# Antibody mutations at the tryptophan site of YbcJ

The only tryptophan in this sequence of the ribosome-associated protein YbcJ sits in a loop flanked by glutamates. Together with a methionine-bearing helix and another acidic loop, it forms the site approached here by an antibody Fv.

Target sequence: MATFSLGDHPHVDLCDLMKLEGWVESGAMAKIMISGGHVTVNGVKETRKRCKIVAGQKVEFDGESVTVTA

Starting design: VH: EVQLVQSGAEVKKPGSSVKVSCKASGGFSRLSIISWVRQAPGQGLEWMGGILLVYGITNYAQKFQGRVTITADESTSTAYMELSSLRSEDTAVYYCARYNVAPRKYEVSWGQGTLVTVSS VL: NFMLTQPHSVSESPGKTVTISCTRSSGSIDSRFVYWYQQRPGSAPTTVIYRTDKLGSGVPDRFSGSIDSSSNSASLTISGLKTEDEADYYCQSSDDEVLYSVFGGGTKLTVL

Backbone model:
Amino acid sequence: MATFSLGDHPHVDLCDLMKLEGWVESGAMAKIMISGGHVTVNGVKETRKRCKIVAGQKVEFDGESVTVTA
Amino acid sequence: EVQLVQSGAEVKKPGSSVKVSCKASGGFSRLSIISWVRQAPGQGLEWMGGILLVYGITNYAQKFQGRVTITADESTSTAYMELSSLRSEDTAVYYCARYNVAPRKYEVSWGQGTLVTVSS
Amino acid sequence: NFMLTQPHSVSESPGKTVTISCTRSSGSIDSRFVYWYQQRPGSAPTTVIYRTDKLGSGVPDRFSGSIDSSSNSASLTISGLKTEDEADYYCQSSDDEVLYSVFGGGTKLTVL
């Protein structure tokens, strides 16, 4: 189970999370994938590219997943 | 294993156009990126442009802007590169290469190359 | 807009280790993936390294890719050098512009 720690931050933007996880080559590509409906948060399609992701949420893209933790 | 098969060699006159095809034997995934790269005799690799298949989004190197058009036909799993207003310096081997938006999923695959000779 | 600079040629004896550099002129090398391709005379390129440090399919683990942030460069390292490694090697990277890509000028590796 892959995890991403927020550390001291209350959240991370969805597009930034995808880049930090190495799922895409650039933030611009992350935004295209999000707005195109290729990304889910807790199993629900998310199209807002700067959606704030908080601890406990699971993000999925193209067979990859990560659970965000505090 | 994905094989990219390109159309055959072409001889063209200056001022004409060429359209090179690139067919994926196992089909293209929707998240595929097809790039076109050329190599003049004795020279290095030069990126010309690419297409993100799922949305038909294209981008071109500034050097080729206005002369190159990249398209794809999902029904035949074939991408195309058309270069217009050909000059002798366009003589090169033209390659297609397949990337994926999520690069951790697979590596880059290359076509066999297509020689385009521009001569008067 | 950026350039990737490679040495024109490098050479080394069989069994030794060679490193081919790829220096980025602007923007950070470690903010984007770097790819390395091998091209033998008369052949299409083949992938040696993708995503900066991952081996292409069938590529021996004596090939490796790395980043040096202080010199803003990537490196391809080939240990246990074999005569079959003699080829041209190209690096490639991108920037934030969608699909945009740049190749290095290429390095001819000679195995003496």

All structures and outcomes are computed rather than measured, with changes in binding reflecting how a predictive model rates each interface. Each variant is made from and compared with the template, the best design so far. Antibody residues are marked heavy or light, and unmarked residues belong to the target. Numbering is sequential along each chain.

## Heavy CDR3 and the acidic loop

Variant 1, heavy V101M+R104Y, scores far below the starting design, which remains the template. Heavy Met101 lies against Met29 and Met33 of the helix, as valine did. Heavy Tyr104 still meets Glu64 but cannot form the arginine's salt bridge. Either added bulk or lost charge could be responsible.

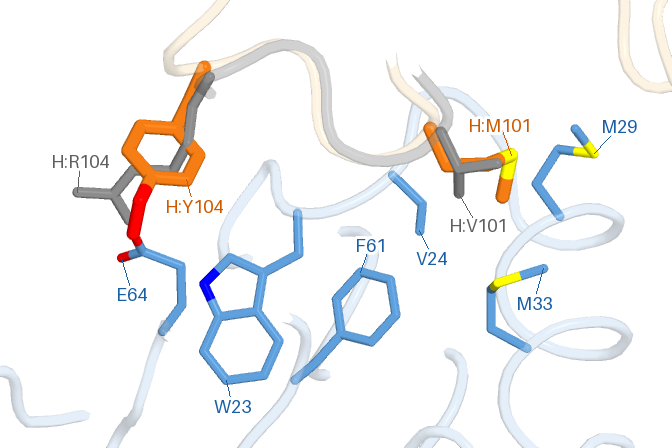
Heavy V101M+R104Y near Met29, Met33 and Glu64, with old side chains gray, new ones orange and target residues blue. Throughout, dashed lines are the polar contacts of just the one model drawn; some don't hold up in repeat predictions, and the text doesn't count them.

Variant 2, heavy A102N+K105R, ranks far higher and becomes the template. Where alanine only grazed the target, heavy Asn102 rests against Trp23 and hydrogen-bonds to Asp62 and Glu64. Heavy Arg105 keeps the lysine's salt bridge to Asp62, adding close packing and a hydrogen bond to its backbone. Amide and guanidinium donors plausibly suit this oxygen-rich loop, although their contributions are not separated.

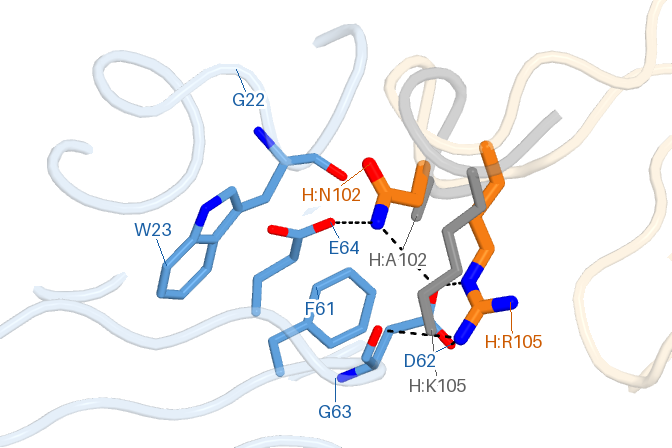
Heavy A102N+K105R beside Trp23, Asp62 and Glu64.

Variant 3, heavy N102F + light R32L+S101T, is much less likely to bind, by the model. Heavy Phe102 lies across Trp23, Phe61, Asp62 and Glu64 without the asparagine's hydrogen bonds. Light Leu32 removes a positive charge near Lys19, and neither new light residue makes a lasting contact. Covering carboxylates with a nonpolar ring is a likely cost.

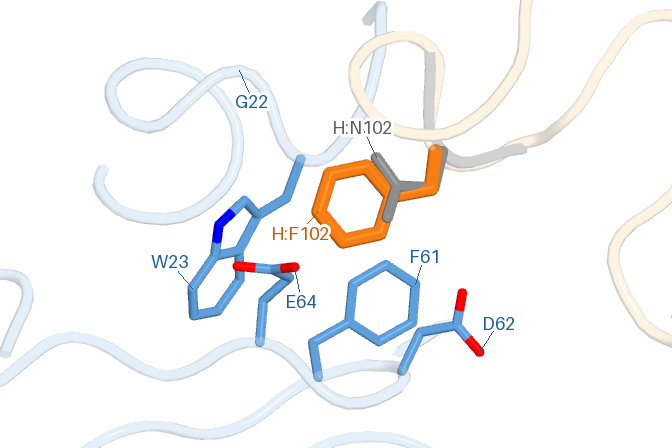
Heavy N102F among Trp23, Phe61, Asp62 and Glu64.

## The heavy loops along the helix and its flank

Variant 4, heavy L31Y+Y55L+N102V, has a strongly negative predicted effect. Heavy Tyr31 in CDR1 keeps the leucine's contacts and adds a hydrogen bond to His38. However, heavy Leu55 in CDR2 loses the tyrosine's bonds to His38 and the Gly36 backbone, and heavy Val102 loses those to Asp62 and Glu64. These polar losses appear to outweigh the gains.

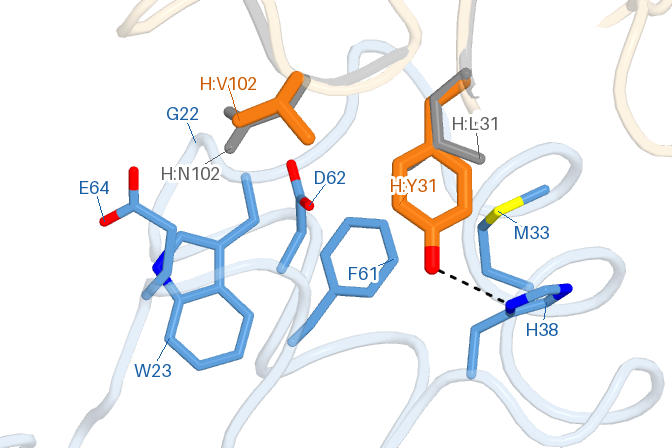
Heavy L31Y+N102V with Met33, His38, Phe61 and Asp62.

Variant 5, heavy R30K+Y55W+I57Y, ranks far lower. Heavy Trp55 gives up the tyrosine's hydrogen bonds and only brushes Ile32, while heavy Tyr57 loses the isoleucine's hold on that residue. Heavy position 30 goes from a marginal contact with His38 to none that persists. The larger aromatics seem to fit this end of the helix poorly.

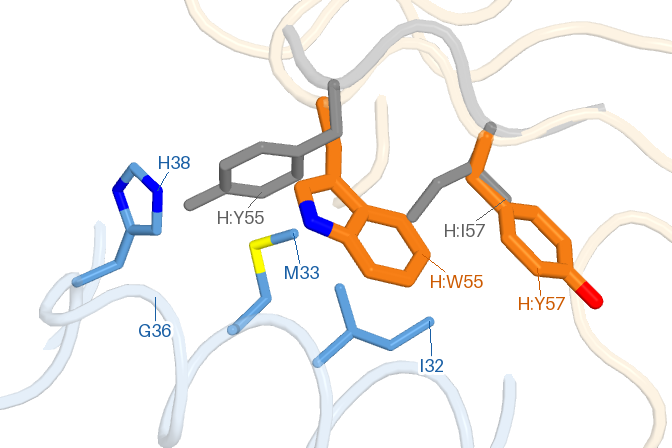
Heavy Y55W+I57Y near Ile32, Gly36 and His38.

Variant 6, heavy N102H + light R32L, is predicted to destabilize the complex greatly. Heavy His102 contacts Trp23, Phe61 and Glu64 but, although polar, does not reproduce the asparagine's hydrogen bonds. Light Leu32 again finds no partner, and light Asp96 loses its bond to the Gly27 backbone. Donor geometry may matter at heavy 102, though light R32L could share the blame.

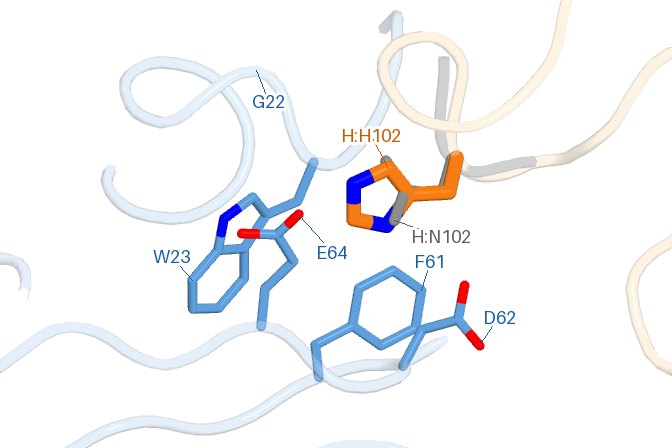
Heavy N102H beside Trp23, Phe61 and Glu64.

Variant 7, heavy L52V+I57M+V101I, scores far below the template. The shorter heavy Val52 nearly loses Met29, whereas heavy Met57 keeps Ile32 and heavy Ile101 keeps Met29 and Met33. Met33 also trades contact with heavy Leu31 for heavy Tyr55. The packing may be sensitive to shape, but these modest shifts do not fully explain the drop.

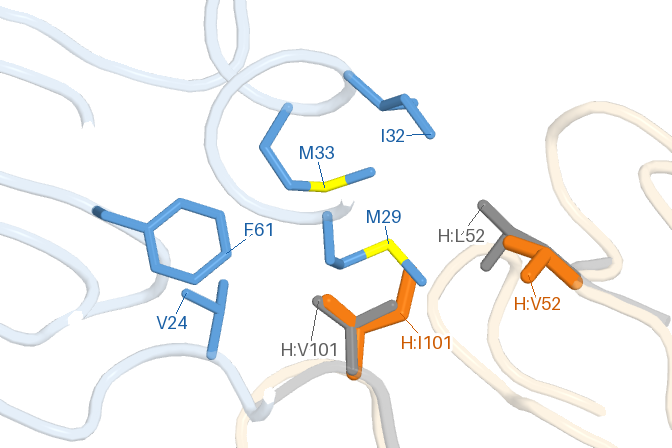
Heavy L52V+V101I around Met29, Ile32 and Met33.

## Heavy CDR3 and the light chain at the tryptophan loop

For variant 8, heavy L31K+N102Y+P103I, the predicted effect is large and negative. Heavy Lys31 gains a salt bridge to Asp62, and heavy Ile103 forms a backbone hydrogen bond with Trp23 that proline lacked. Meanwhile, heavy Tyr102 replaces hydrogen bonding with packing, and heavy Arg104 and Arg105 lose their salt bridges. Disruption along the acidic loop probably dominates.

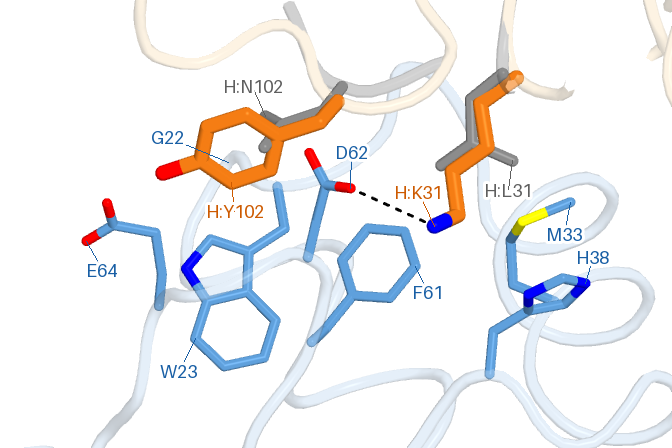
Heavy L31K+N102Y with Trp23, His38, Asp62 and Glu64.

Variant 9, heavy R104I + light Y35R, scores about level with the template and is not retained. Heavy Ile104 lies against Gly22, Trp23 and Glu64, giving up the Glu64 salt bridge and a bond to the Glu21 backbone. Light Arg35 replaces the tyrosine's hydrogen bond to Glu25 with a salt bridge, and heavy Arg105 shifts its bridge from Asp62 to Glu64. Gains and losses may cancel.

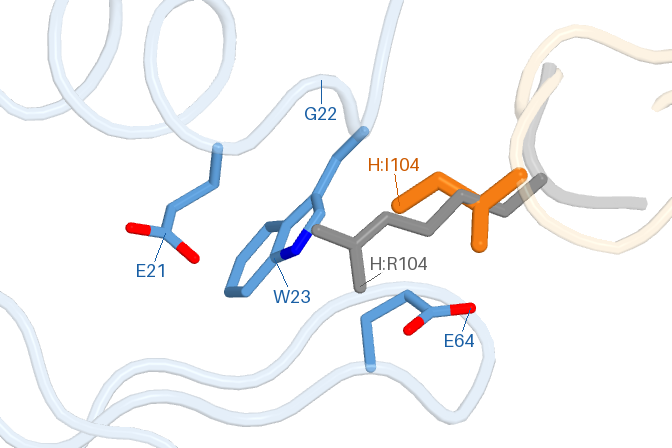
Heavy R104I near Glu21, Gly22, Trp23 and Glu64.

Variant 10, heavy R104Y + light R32N+D96E, scores above the template and replaces it. Heavy Tyr104 loses the salt bridge but keeps the Glu21 backbone bond and covers Gly22, Trp23 and Glu64. In CDR1, light Asn32 removes the like charge near Lys19 and bonds to the Glu25 backbone, while light Ser31 gains a backbone hydrogen bond to Lys19. Light Glu96 keeps the Gly27 bond and also reaches Ser26.

Relieved repulsion and broader packing may both help. Because heavy R104Y is tolerated here, heavy V101M becomes the likelier liability in variant 1, although the backgrounds differ.

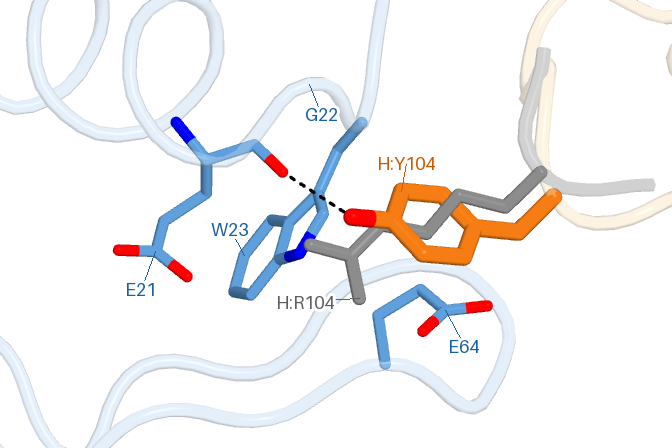
Heavy R104Y beside Glu21, Gly22, Trp23 and Glu64.

Variant 11, heavy Y55T+N102R, ranks far below the new template. Heavy Arg102 forms salt bridges with Asp62 and Glu64, but heavy Tyr104 loses Glu21 and Gly22, and heavy Pro103 loses Trp23. Heavy Thr55 lacks the His38 bond and scarcely reaches Ile32. The long arginine may displace its neighbours despite its suitable charge, or the missing tyrosine may account for the decline.

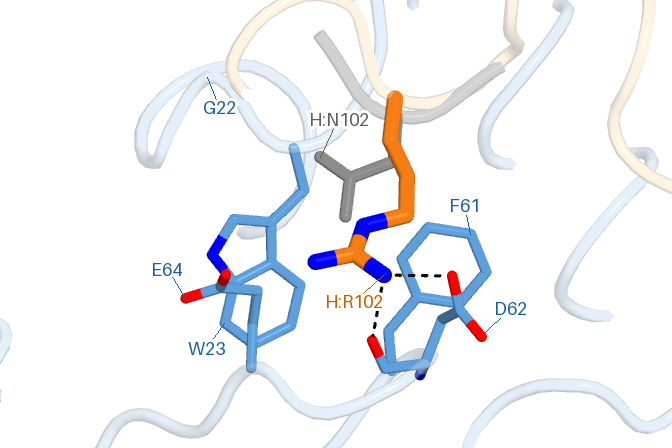
Heavy N102R among Trp23, Phe61, Asp62 and Glu64.

## The methionine patch and surrounding loops

With heavy L31T+V101K, variant 12 is far less likely to bind, by the model. Its placement on the target is too uncertain to assign contacts. In the template, heavy Leu31 and Val101 both meet Met33, so shortening one and charging the other would be expected to spoil a hydrophobic patch.

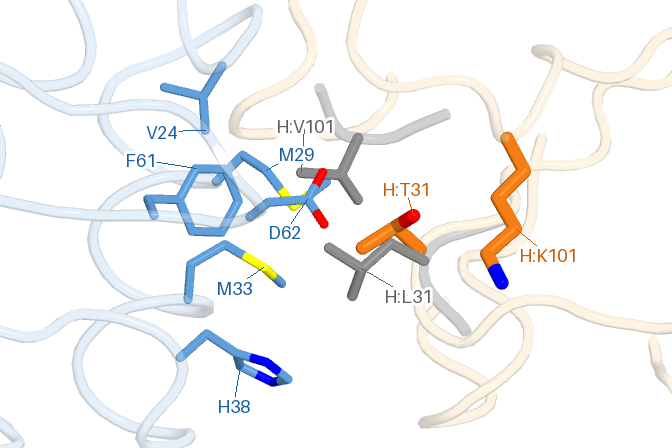
Heavy L31T+V101K, laid onto the template's pose, near Met29, Met33 and Phe61.

Variant 13, heavy L52V+Y104H + light N32H, ranks lower. Heavy Val52 retains Met29 this time, and light His32 retains the Glu25 backbone bond. Heavy His104 keeps the tyrosine's packing partners, but its hydrogen bond moves from the backbone of Glu21 to that of Gly22. Such similar contacts leave the cause unclear.

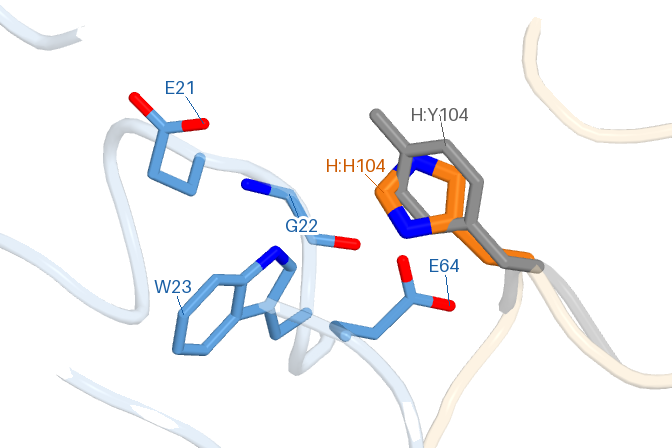
Heavy Y104H with Glu21, Gly22, Trp23 and Glu64.

Variant 14, heavy R105G + light L99D, is predicted to destabilize the complex severely. Heavy Gly105 forfeits all of the arginine's interactions with Asp62. Light Asp99 in CDR3 still meets Met29 and adds a hydrogen bond to Ser26, but brings a carboxylate against Glu25. Lost attraction and new repulsion could both contribute.

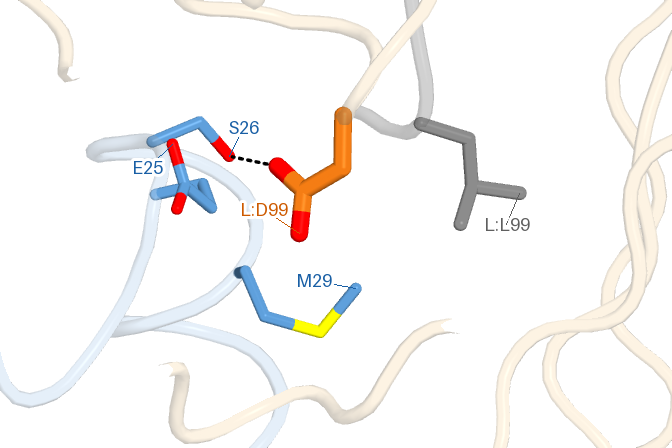
Light L99D near Glu25, Ser26 and Met29.

## The surroundings of His38 and Glu25

Variant 15, heavy V54I + light V34I, has an essentially neutral predicted effect, and the template stands. Neither valine engages the target steadily. Heavy Ile54 just reaches His38 and light Ile34 remains out of contact, so the extra carbons presumably have little to act on.

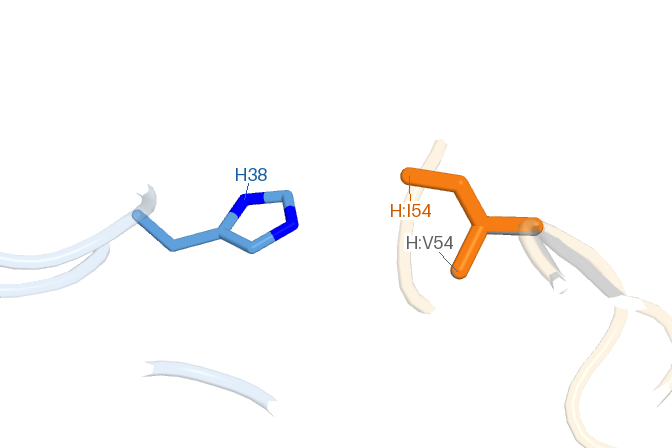
Heavy V54I beside His38.

Variant 16, heavy V54I + light S94A, ranks alongside the template and is not adopted. Heavy Ile54 again grazes His38, while light Ala94 exchanges the serine's hydrogen bond to Glu25 for simple packing. That bond appears dispensable, perhaps because light Tyr35 also bonds to Glu25.

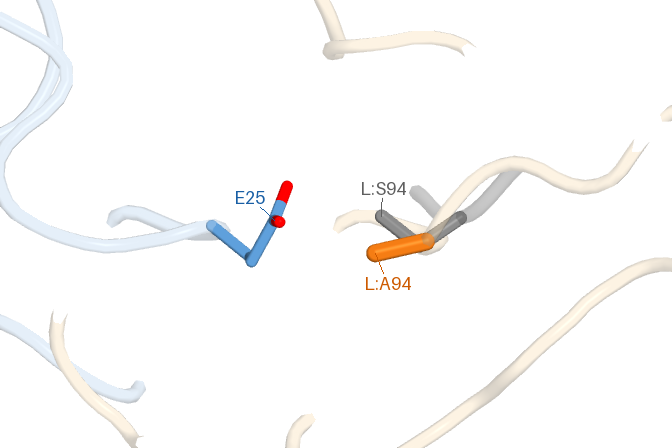
Light S94A beside Glu25.

## The whole interface

The best design is variant 10, which carries heavy A102N+R104Y+K105R + light R32N+D96E. It ranks far above the starting design, and its interface is predicted with confidence.

Final design: VH: EVQLVQSGAEVKKPGSSVKVSCKASGGFSRLSIISWVRQAPGQGLEWMGGILLVYGITNYAQKFQGRVTITADESTSTAYMELSSLRSEDTAVYYCARYNVNPYRYEVSWGQGTLVTVSS VL: NFMLTQPHSVSESPGKTVTISCTRSSGSIDSNFVYWYQQRPGSAPTTVIYRTDKLGSGVPDRFSGSIDSSSNSASLTISGLKTEDEADYYCQSSDEEVLYSVFGGGTKLTVL

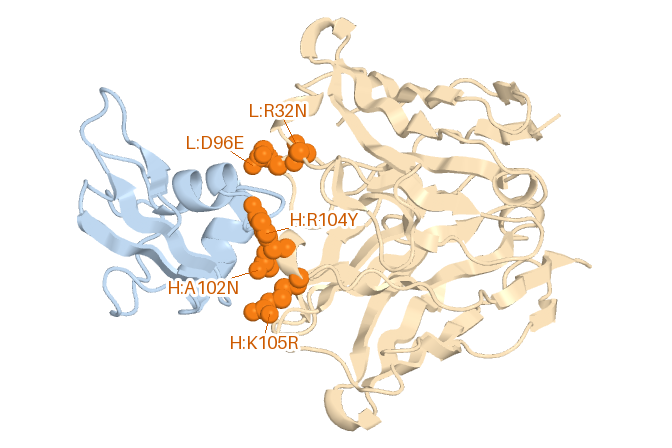
The final complex, with the target pale blue, the antibody pale orange and side chains that differ from the start as orange spheres.

Because mutations come in groups, the preference at each position is an inference. At Asp62 and Glu64, the predictions favor a compact hydrogen-bond donor, asparagine, at heavy 102 and arginine at heavy 105. Around Trp23, they favor keeping heavy Pro103 and accept an uncharged side chain at heavy 104, where tyrosine combines packing with a backbone bond. On the light chain, they favor neutral, polar Asn32 near the target's Lys19, a hydrogen-bond acceptor at light 96, and a donor for Glu25 at light 35.

Along Met29, Ile32 and Met33, the predictions favor the original aliphatic side chains: heavy Leu31, Leu52, Ile57 and Val101, together with light Leu99. Heavy Tyr55 completes this surface with a ring for Ile32 and a hydroxyl for His38. The changes to avoid, by the model, are replacing heavy Tyr55, putting bulky or nonpolar residues at heavy 102, removing the heavy 105 side chain, and resizing or charging the residues that cover the methionines.